The surface this nanobody covers is formed mainly by helices, along with loops and a short piece of strand, on the UPF0235 protein FI711_00055 from the SAR202 cluster.

Target: MPLKKSESPQLPEAQSKEARCVLKVRVQAKASKNLVEGYVGDTFRLQVTAPPENGKANAAVIALLAAALDINRSRLTIIKGTRSRDKIVGVESLTLEEAGRRLTSATQ

Starting nanobody: QVQLVESGGGLVQAGGSLRLSCTASGRTYGILTTAWFRQAPGKERDRVSAISRSGISTWYHDSVKGRFTISRDNAKNTVYLQMNSLKPEDTAVYYCAATAFGIDASESEYEYWGQGTQVTVSS

A model of the two together, with the target as the first chain:
Amino acid sequence: MPLKKSESPQLPEAQSKEARCVLKVRVQAKASKNLVEGYVGDTFRLQVTAPPENGKANAAVIALLAAALDINRSRLTIIKGTRSRDKIVGVESLTLEEAGRRLTSATQ
Amino acid sequence: QVQLVESGGGLVQAGGSLRLSCTASGRTYGILTTAWFRQAPGKERDRVSAISRSGISTWYHDSVKGRFTISRDNAKNTVYLQMNSLKPEDTAVYYCAATAFGIDASESEYEYWGQGTQVTVSS
């Protein structure tokens, strides 16, 4: 989320259901297990057993994040980094603050 | 690695109740989505109920809805299945299983399985 979008033009409680955010994610593919590791700086780290080829790792990343955020997979989209370990993932209908809270809880 | 241990099975009369427990131990990296499966002799294994990491999301097979309640106590790394109004058709080995994925995970995505606990419901 661009934190410097001043006070975010939020009419905003009415629009919080339509709120979106983006997450910075770092992925280890072909790992020994599927797990969420936690934040290092502003980047959320996770591991998937799926190989990087043919979108398999990307599908697993979406599934793992959906579970950690406790939302349906359809609310997540990889916006950038389809072929990279460093990805930008879009999240529908969830603020960055709430997403961060949920991800932190999932790594306890 | 994660180890799951079920307890609470046994013999009970129809109409009775049992509470199953599934306790996770070993090297865990957080709380996992957990489900109960059951398998009766000669039948395919079926998912009975599931609960998300936070406990906010739950799912029940239609055959147990209203009678079974899944819950969790994450401080104890334990998931419970309260089984009320038991019927002979509920007789099966009950397995707990866990996955890093969500409630919508397929059975094959459940990476960790307990050994099972027998539930027998007599008329």

All structures and binding changes here come from calculations on modelled interfaces, not from experiments. Residues are numbered sequentially along each chain, without an antibody numbering scheme. Each round alters the binder's parent sequence, the best design so far, and substitutions carry forward only where stated.

## Round 1

What happens with G30Q in CDR1 and G102R in CDR3? Binder Gly30 grazes target Ala106 and Gln108, and binder Gly102 grazes target Ala63 and Ala67.

Prediction: Binding is much weaker. Gln30 hydrogen-bonds to the target's Val36 backbone and the new arginine pairs with target Asp70, but the binder shifts. Its Phe101 leaves target Leu64, and its Asp104 loses a salt bridge to target Arg73. The added bulk may dislodge more than it contributes.

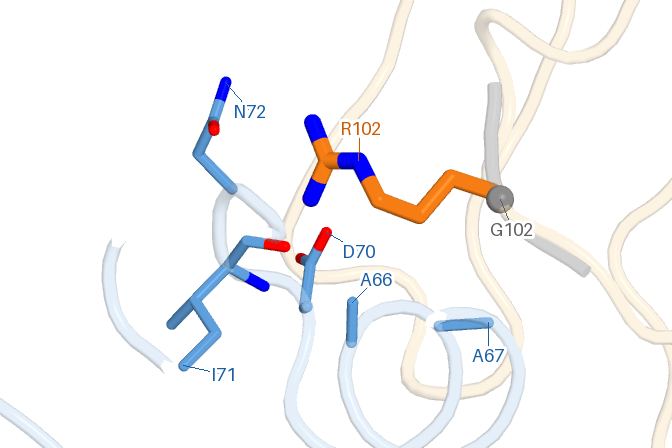
G102R near target Ala66, Ala67, Asp70 and Ile71, with the old side chain gray, the new one orange and target residues blue. The close-ups each come from a single predicted structure, whose polar contacts are dashed; the description keeps to bonds found in a majority of the models.

## Round 2

Both Ser52 and Ser54 in CDR2 hydrogen-bond to target Asp70. How do S52H and S54L fare together?

Prediction: The pair is strongly disfavored by the calculation, which cannot place the binder reliably. Losing two small hydroxyl donors beside a carboxylate is a plausible cause.

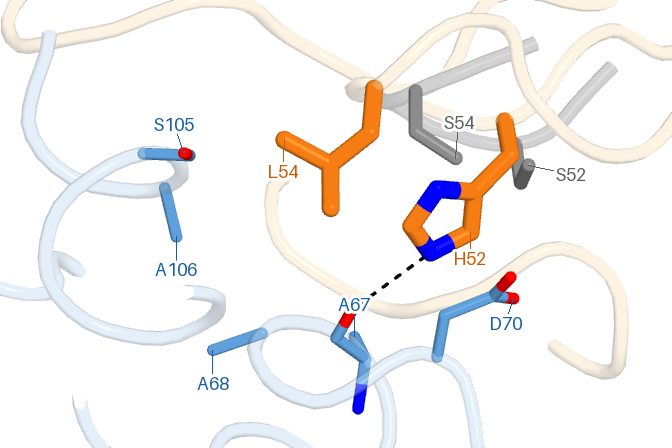
S52H and S54L near target Ala67, Ala68 and Asp70.

## Round 3

Binder Gly30 lies at the edge of the interface, while Ser106 in CDR3 makes no lasting contact. What do G30L and S106P do?

Prediction: They impair binding. Neither new residue holds onto the target, and binder Tyr29 comes off target Leu35. Both restrict the backbone, so altered loop shape could be responsible.

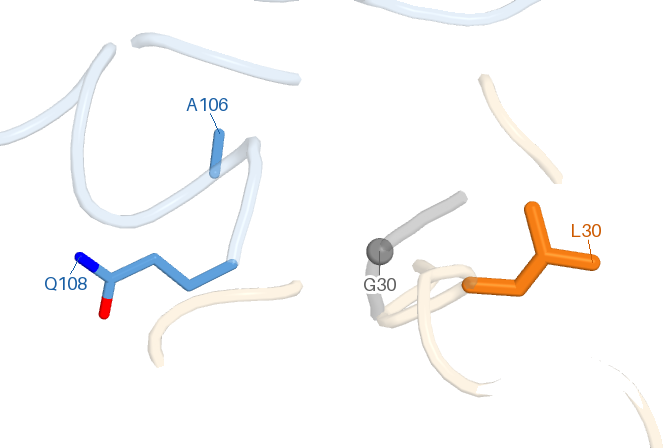
G30L near target Ala106 and Gln108.

## Round 4

In CDR3, Ala100 rests on target Asn34, and Phe101 nestles among target Asn34, Ala60, Ala63 and Leu64. What follows from A100M with F101M?

Prediction: Binding weakens sharply, and no dependable pose emerges. Two long, flexible side chains may fit poorly where a methyl group and a rigid ring sat.

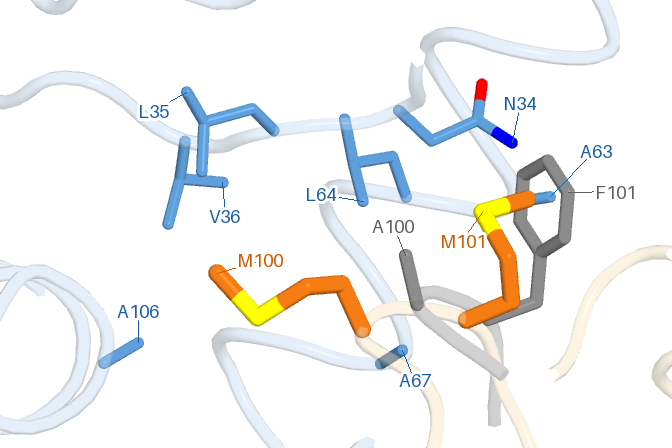
A100M and F101M near target Asn34, Ala63 and Leu64.

## Round 5

What is the effect of A100G, which removes the methyl group resting on target Asn34?

Prediction: Binding is weaker. Gly100 only brushes the target. Binder Glu111 gains contacts with target Lys33 and Asn34, but binder Ser52 and Ser57 lose their hydrogen bonds to target Asp70. The methyl may help seat the whole binder.

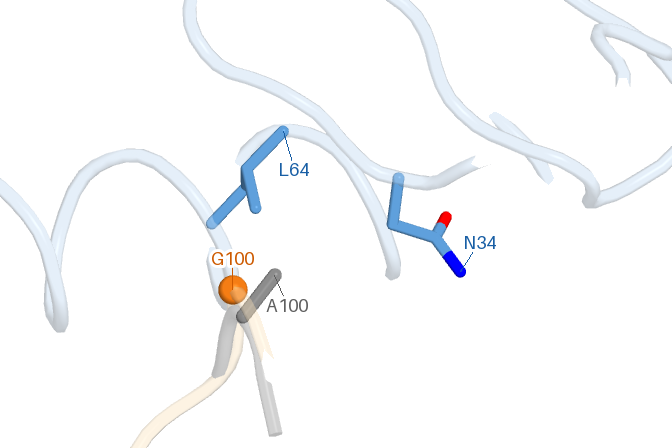
A100G beside target Asn34 and Leu64.

## Round 6

F101Y adds a hydroxyl to the ring beside target Ala60, and Y112K replaces a CDR3 tyrosine that skims target Lys33. How does binding respond?

Prediction: The calculation disfavors the pair. In a shifted pose, Tyr101 keeps target Ala63 and Leu64 but loses Asn34 and Ala60, while Lys112 finds no steady partner. The hydroxyl may suit this largely nonpolar spot poorly, though its effect is not isolated.

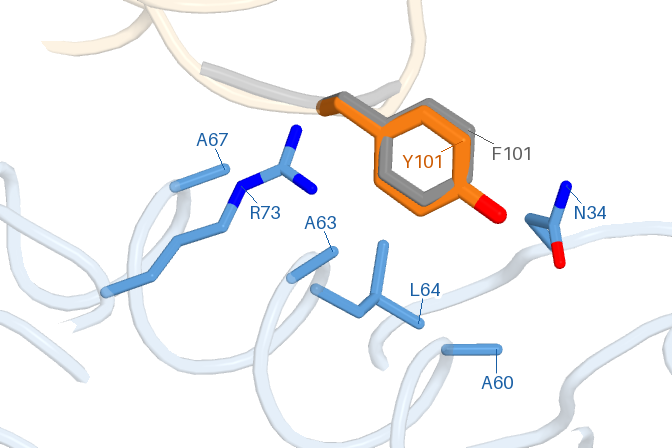
F101Y near target Asn34, Ala60, Ala63 and Leu64, with the old binder overlaid on the new pose.

## Round 7

Thr28 in CDR1 has no stable contact, and Ile56 in CDR2 lightly touches target Asp70. What comes of T28G with I56R?

Prediction: Binding improves, and both substitutions enter the parent sequence. Gly28 stays clear of the target, while Arg56 lies against target Asp70 and forms a salt bridge. That attraction may outweigh repulsion from nearby target Arg102, although the two substitutions are tested only together.

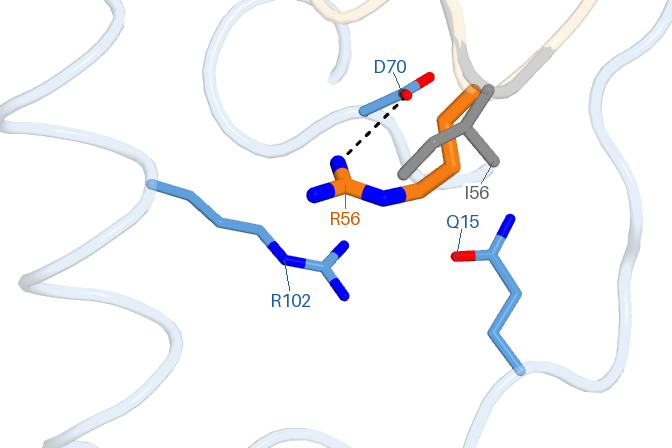
I56R near target Asp70 and Arg102, with the old binder overlaid on the new pose.

## Round 8

What does F101A do, by removing the ring that sits against target Asn34, Ala60, Ala63 and Leu64?

Prediction: Binding is far weaker, and the binder's position becomes uncertain. This single substitution suggests that the ring is a central anchor.

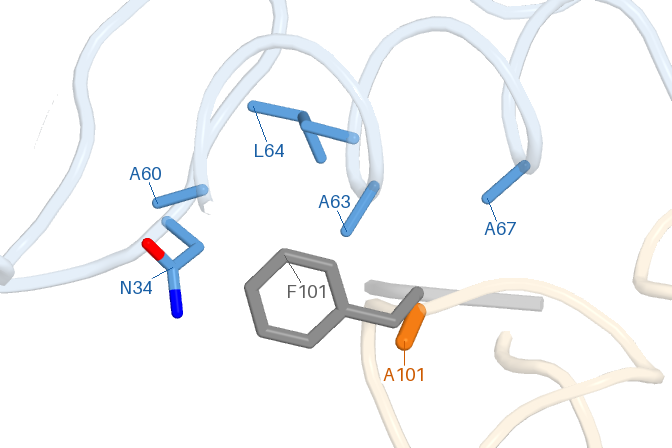
F101A facing target Asn34, Ala60, Ala63 and Leu64.

## Round 9

R56N replaces the arginine paired with target Asp70, and F101W enlarges the ring beside target Leu64. What is their joint effect?

Prediction: They greatly impair binding. Trp101 retains the phenylalanine's partners, but Asn56 hardly reaches target Asp70, and binder Glu111 loses its hydrogen bond to target Asn34. Lost charge pairing, an oversized ring or both could explain this.

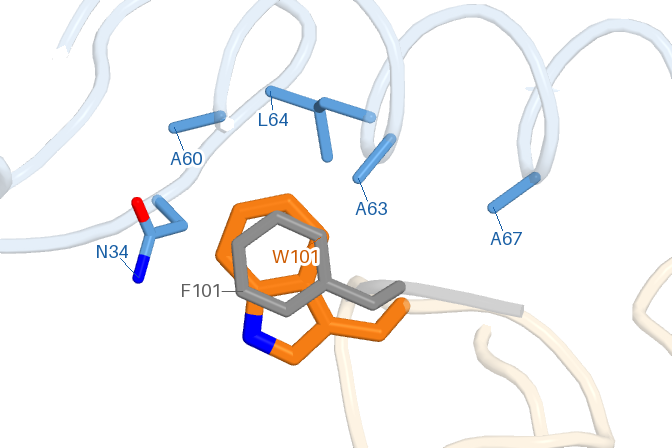
F101W among target Asn34, Ala60, Ala63 and Leu64.

## Round 10

Trp59 in CDR2 leans on target Pro9, and Asp104 in CDR3 forms a salt bridge with target Arg73. How do W59V and D104I compare?

Prediction: The calculation heavily disfavors them. The binder moves, with Val59 out of steady contact and Ile104 just grazing target Arg73. Giving up both a broad ring and a charge pair probably accounts for the loss.

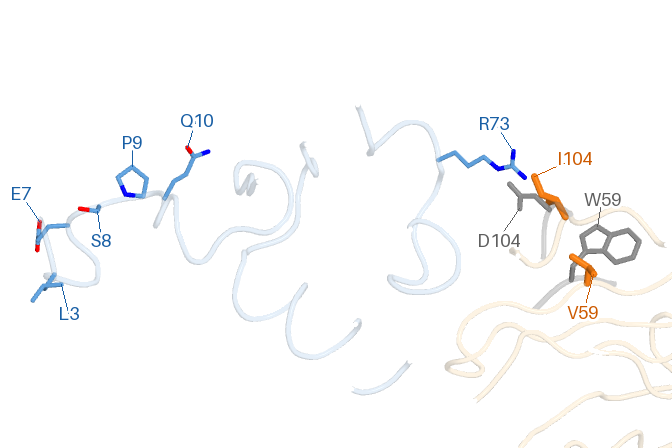
W59V and D104I with target Pro9 and Arg73.

## Round 11

Binder Gly28 has no regular partner, and Gly30 brushes target Gln108. What happens with G28T and G30N?

Prediction: Binding is essentially unchanged. Thr28 skims target Gln108, and Asn30 hydrogen-bonds to the target's Val36 backbone. Such a bond may merely replace one with water. Restoring threonine without evident cost also hints that I56R drove the earlier gain.

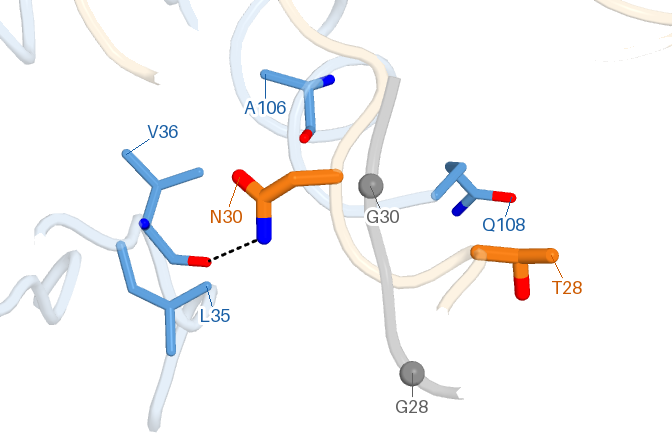
G28T and G30N near target Leu35, Val36 and Gln108.

## Round 12

How does A100V fare, placing a branched side chain where alanine meets target Asn34?

Prediction: It impairs binding. Val100 adds contact with target Leu64, but binder Phe101 loses target Ala60 and binder Glu111 loses its bond to target Asn34. With glycine also disfavored, alanine seems to match the available space.

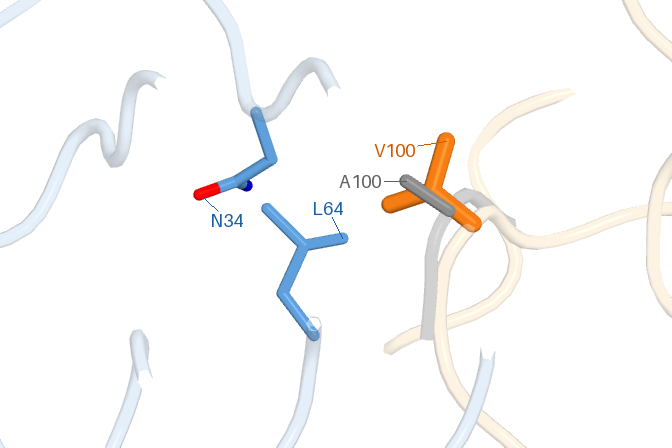
A100V beside target Asn34 and Leu64.

## Round 13

Binder Ser54 hydrogen-bonds to target Asp70, and Ala105 in CDR3 lies at the fringe of target Arg73. What do S54T and A105D bring?

Prediction: Binding is weaker. Thr54 keeps the hydrogen bond and Asp105 pairs with target Arg73, but the pose changes and binder Arg56 and Asp104 lose their salt bridges. The new pairing appears to displace an existing one.

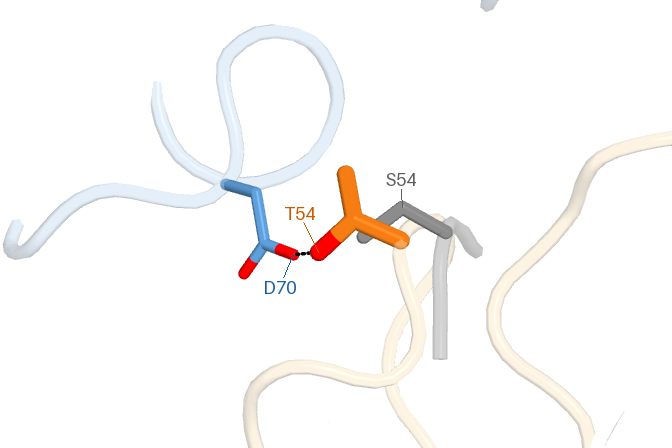
S54T beside target Asp70.

## Round 14

Binder Phe101 sits against target Ala60, Ala63 and Leu64, while Gly102 passes close to target Ala63 and Ala67. What if F101L and G102F move the ring along by one position?

Prediction: Binding is much weaker, with no trustworthy pose. Leucine may fill the ring's site poorly, and the target helix may leave little room at binder position 102.

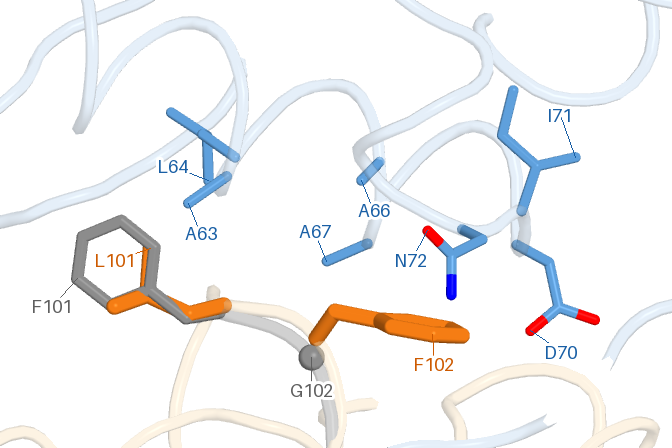
F101L and G102F near target Ala63, Leu64 and Ala67.

## Round 15

What does G28R do at a CDR1 position with no steady target contact?

Prediction: The calculation shows no clear difference. Arg28 also finds no partner, which suggests that it points into solvent.

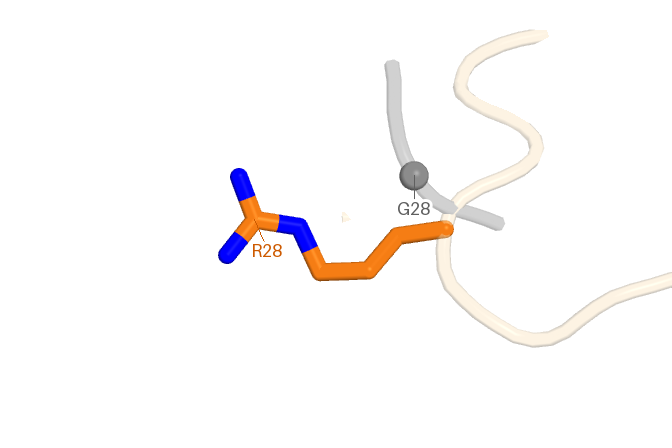
G28R, with no target residue near enough to draw.

## Round 16

How does S54Y affect binding, given the serine's hydrogen bond to target Asp70?

Prediction: It is disfavored. The binder shifts, and Tyr54 rests on target Asp70 without hydrogen-bonding. Its hydroxyl probably sits too far out to stand in for serine's.

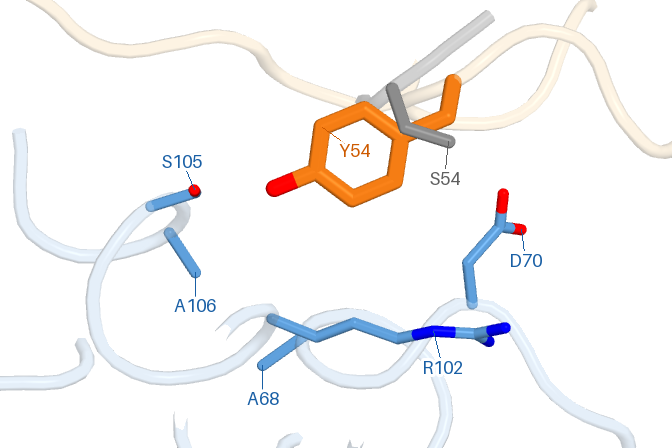
S54Y near target Ala68, Asp70 and Arg102.

## Round 17

What about S54D, a shorter replacement for the same serine bonded to target Asp70?

Prediction: Binding weakens, even though binder Glu109 gains a salt bridge to target Arg73. Asp54 brings a negative charge close to target Asp70, probably exchanging a hydrogen bond for repulsion.

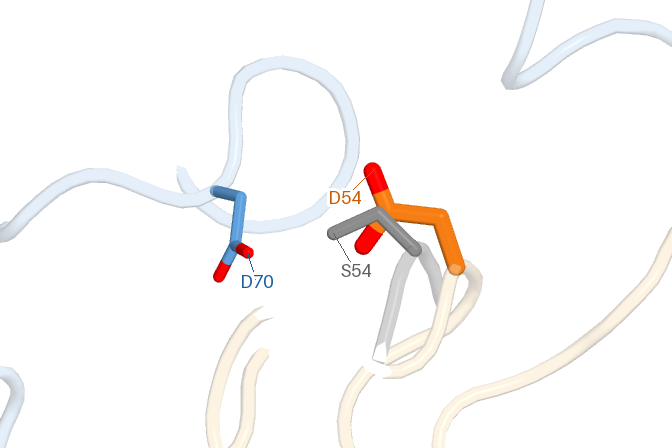
S54D beside target Asp70.

## Round 18

Arg53 in CDR2 hydrogen-bonds to the backbone of target Ala106. What results from R53W?

Prediction: Binding is stronger, and R53W joins the parent sequence. Trp53 lies on target Ser105 and Ala106 and hydrogen-bonds to the backbone at target Ala67 and Ala68. As the pose adjusts, binder Ile31 meets target Ala68 and Ala106, and the Gly28 backbone bonds to target Lys33. Tryptophan likely suits these small helical residues by offering both a broad face and an NH donor.

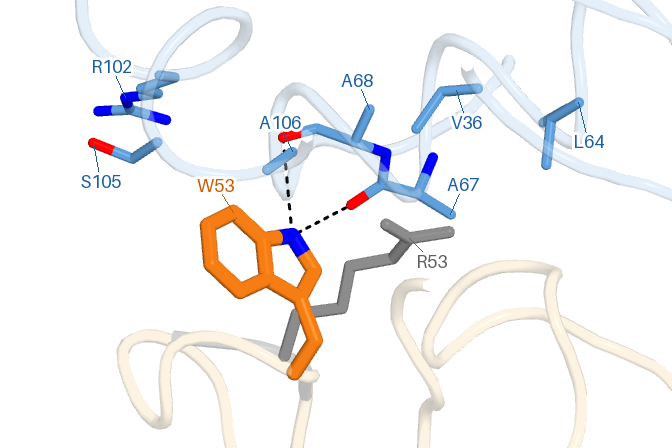
R53W near target Ala67, Ala68, Ser105 and Ala106.

## What this target wants

The best design overall carries T28G, R53W and I56R. Its predicted binding is much stronger than the starting nanobody's, and its interface is modelled with confidence.

Final nanobody: QVQLVESGGGLVQAGGSLRLSCTASGRGYGILTTAWFRQAPGKERDRVSAISWSGRSTWYHDSVKGRFTISRDNAKNTVYLQMNSLKPEDTAVYYCAATAFGIDASESEYEYWGQGTQVTVSS

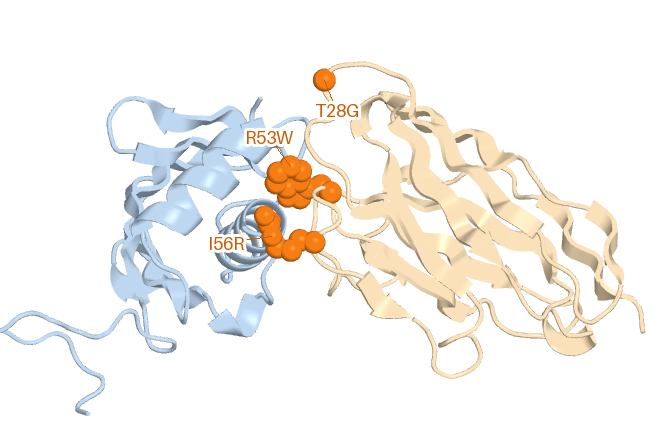
The final complex, with the target pale blue, the binder pale orange and side chains that differ from the start as orange spheres.

The predictions favor two aromatic anchors: binder Phe101 against target Asn34, Ala60, Ala63 and Leu64, and binder Trp53 against target Ser105 and Ala106, with Ile31 covering nearby alanines. Beside Phe101, they favor keeping Ala100 and Gly102 small.

Around target Asp70, they favor small hydroxyl donors, supplied by binder Ser52, Ser54 and Ser57. Arg56 belongs to a favored pair of substitutions, but its role is less certain: in the final model it rests against target Arg102, and its salt bridge to Asp70 is absent. Target Arg73 is met by the acidic binder residues Asp104 and Glu109, while binder position 28 tolerates varied side chains.

The calculations argue against removing the Phe101 ring, crowding its neighbors, or putting bulk or negative charge at binder position 54. New contacts tend not to improve predicted binding when they displace established ones.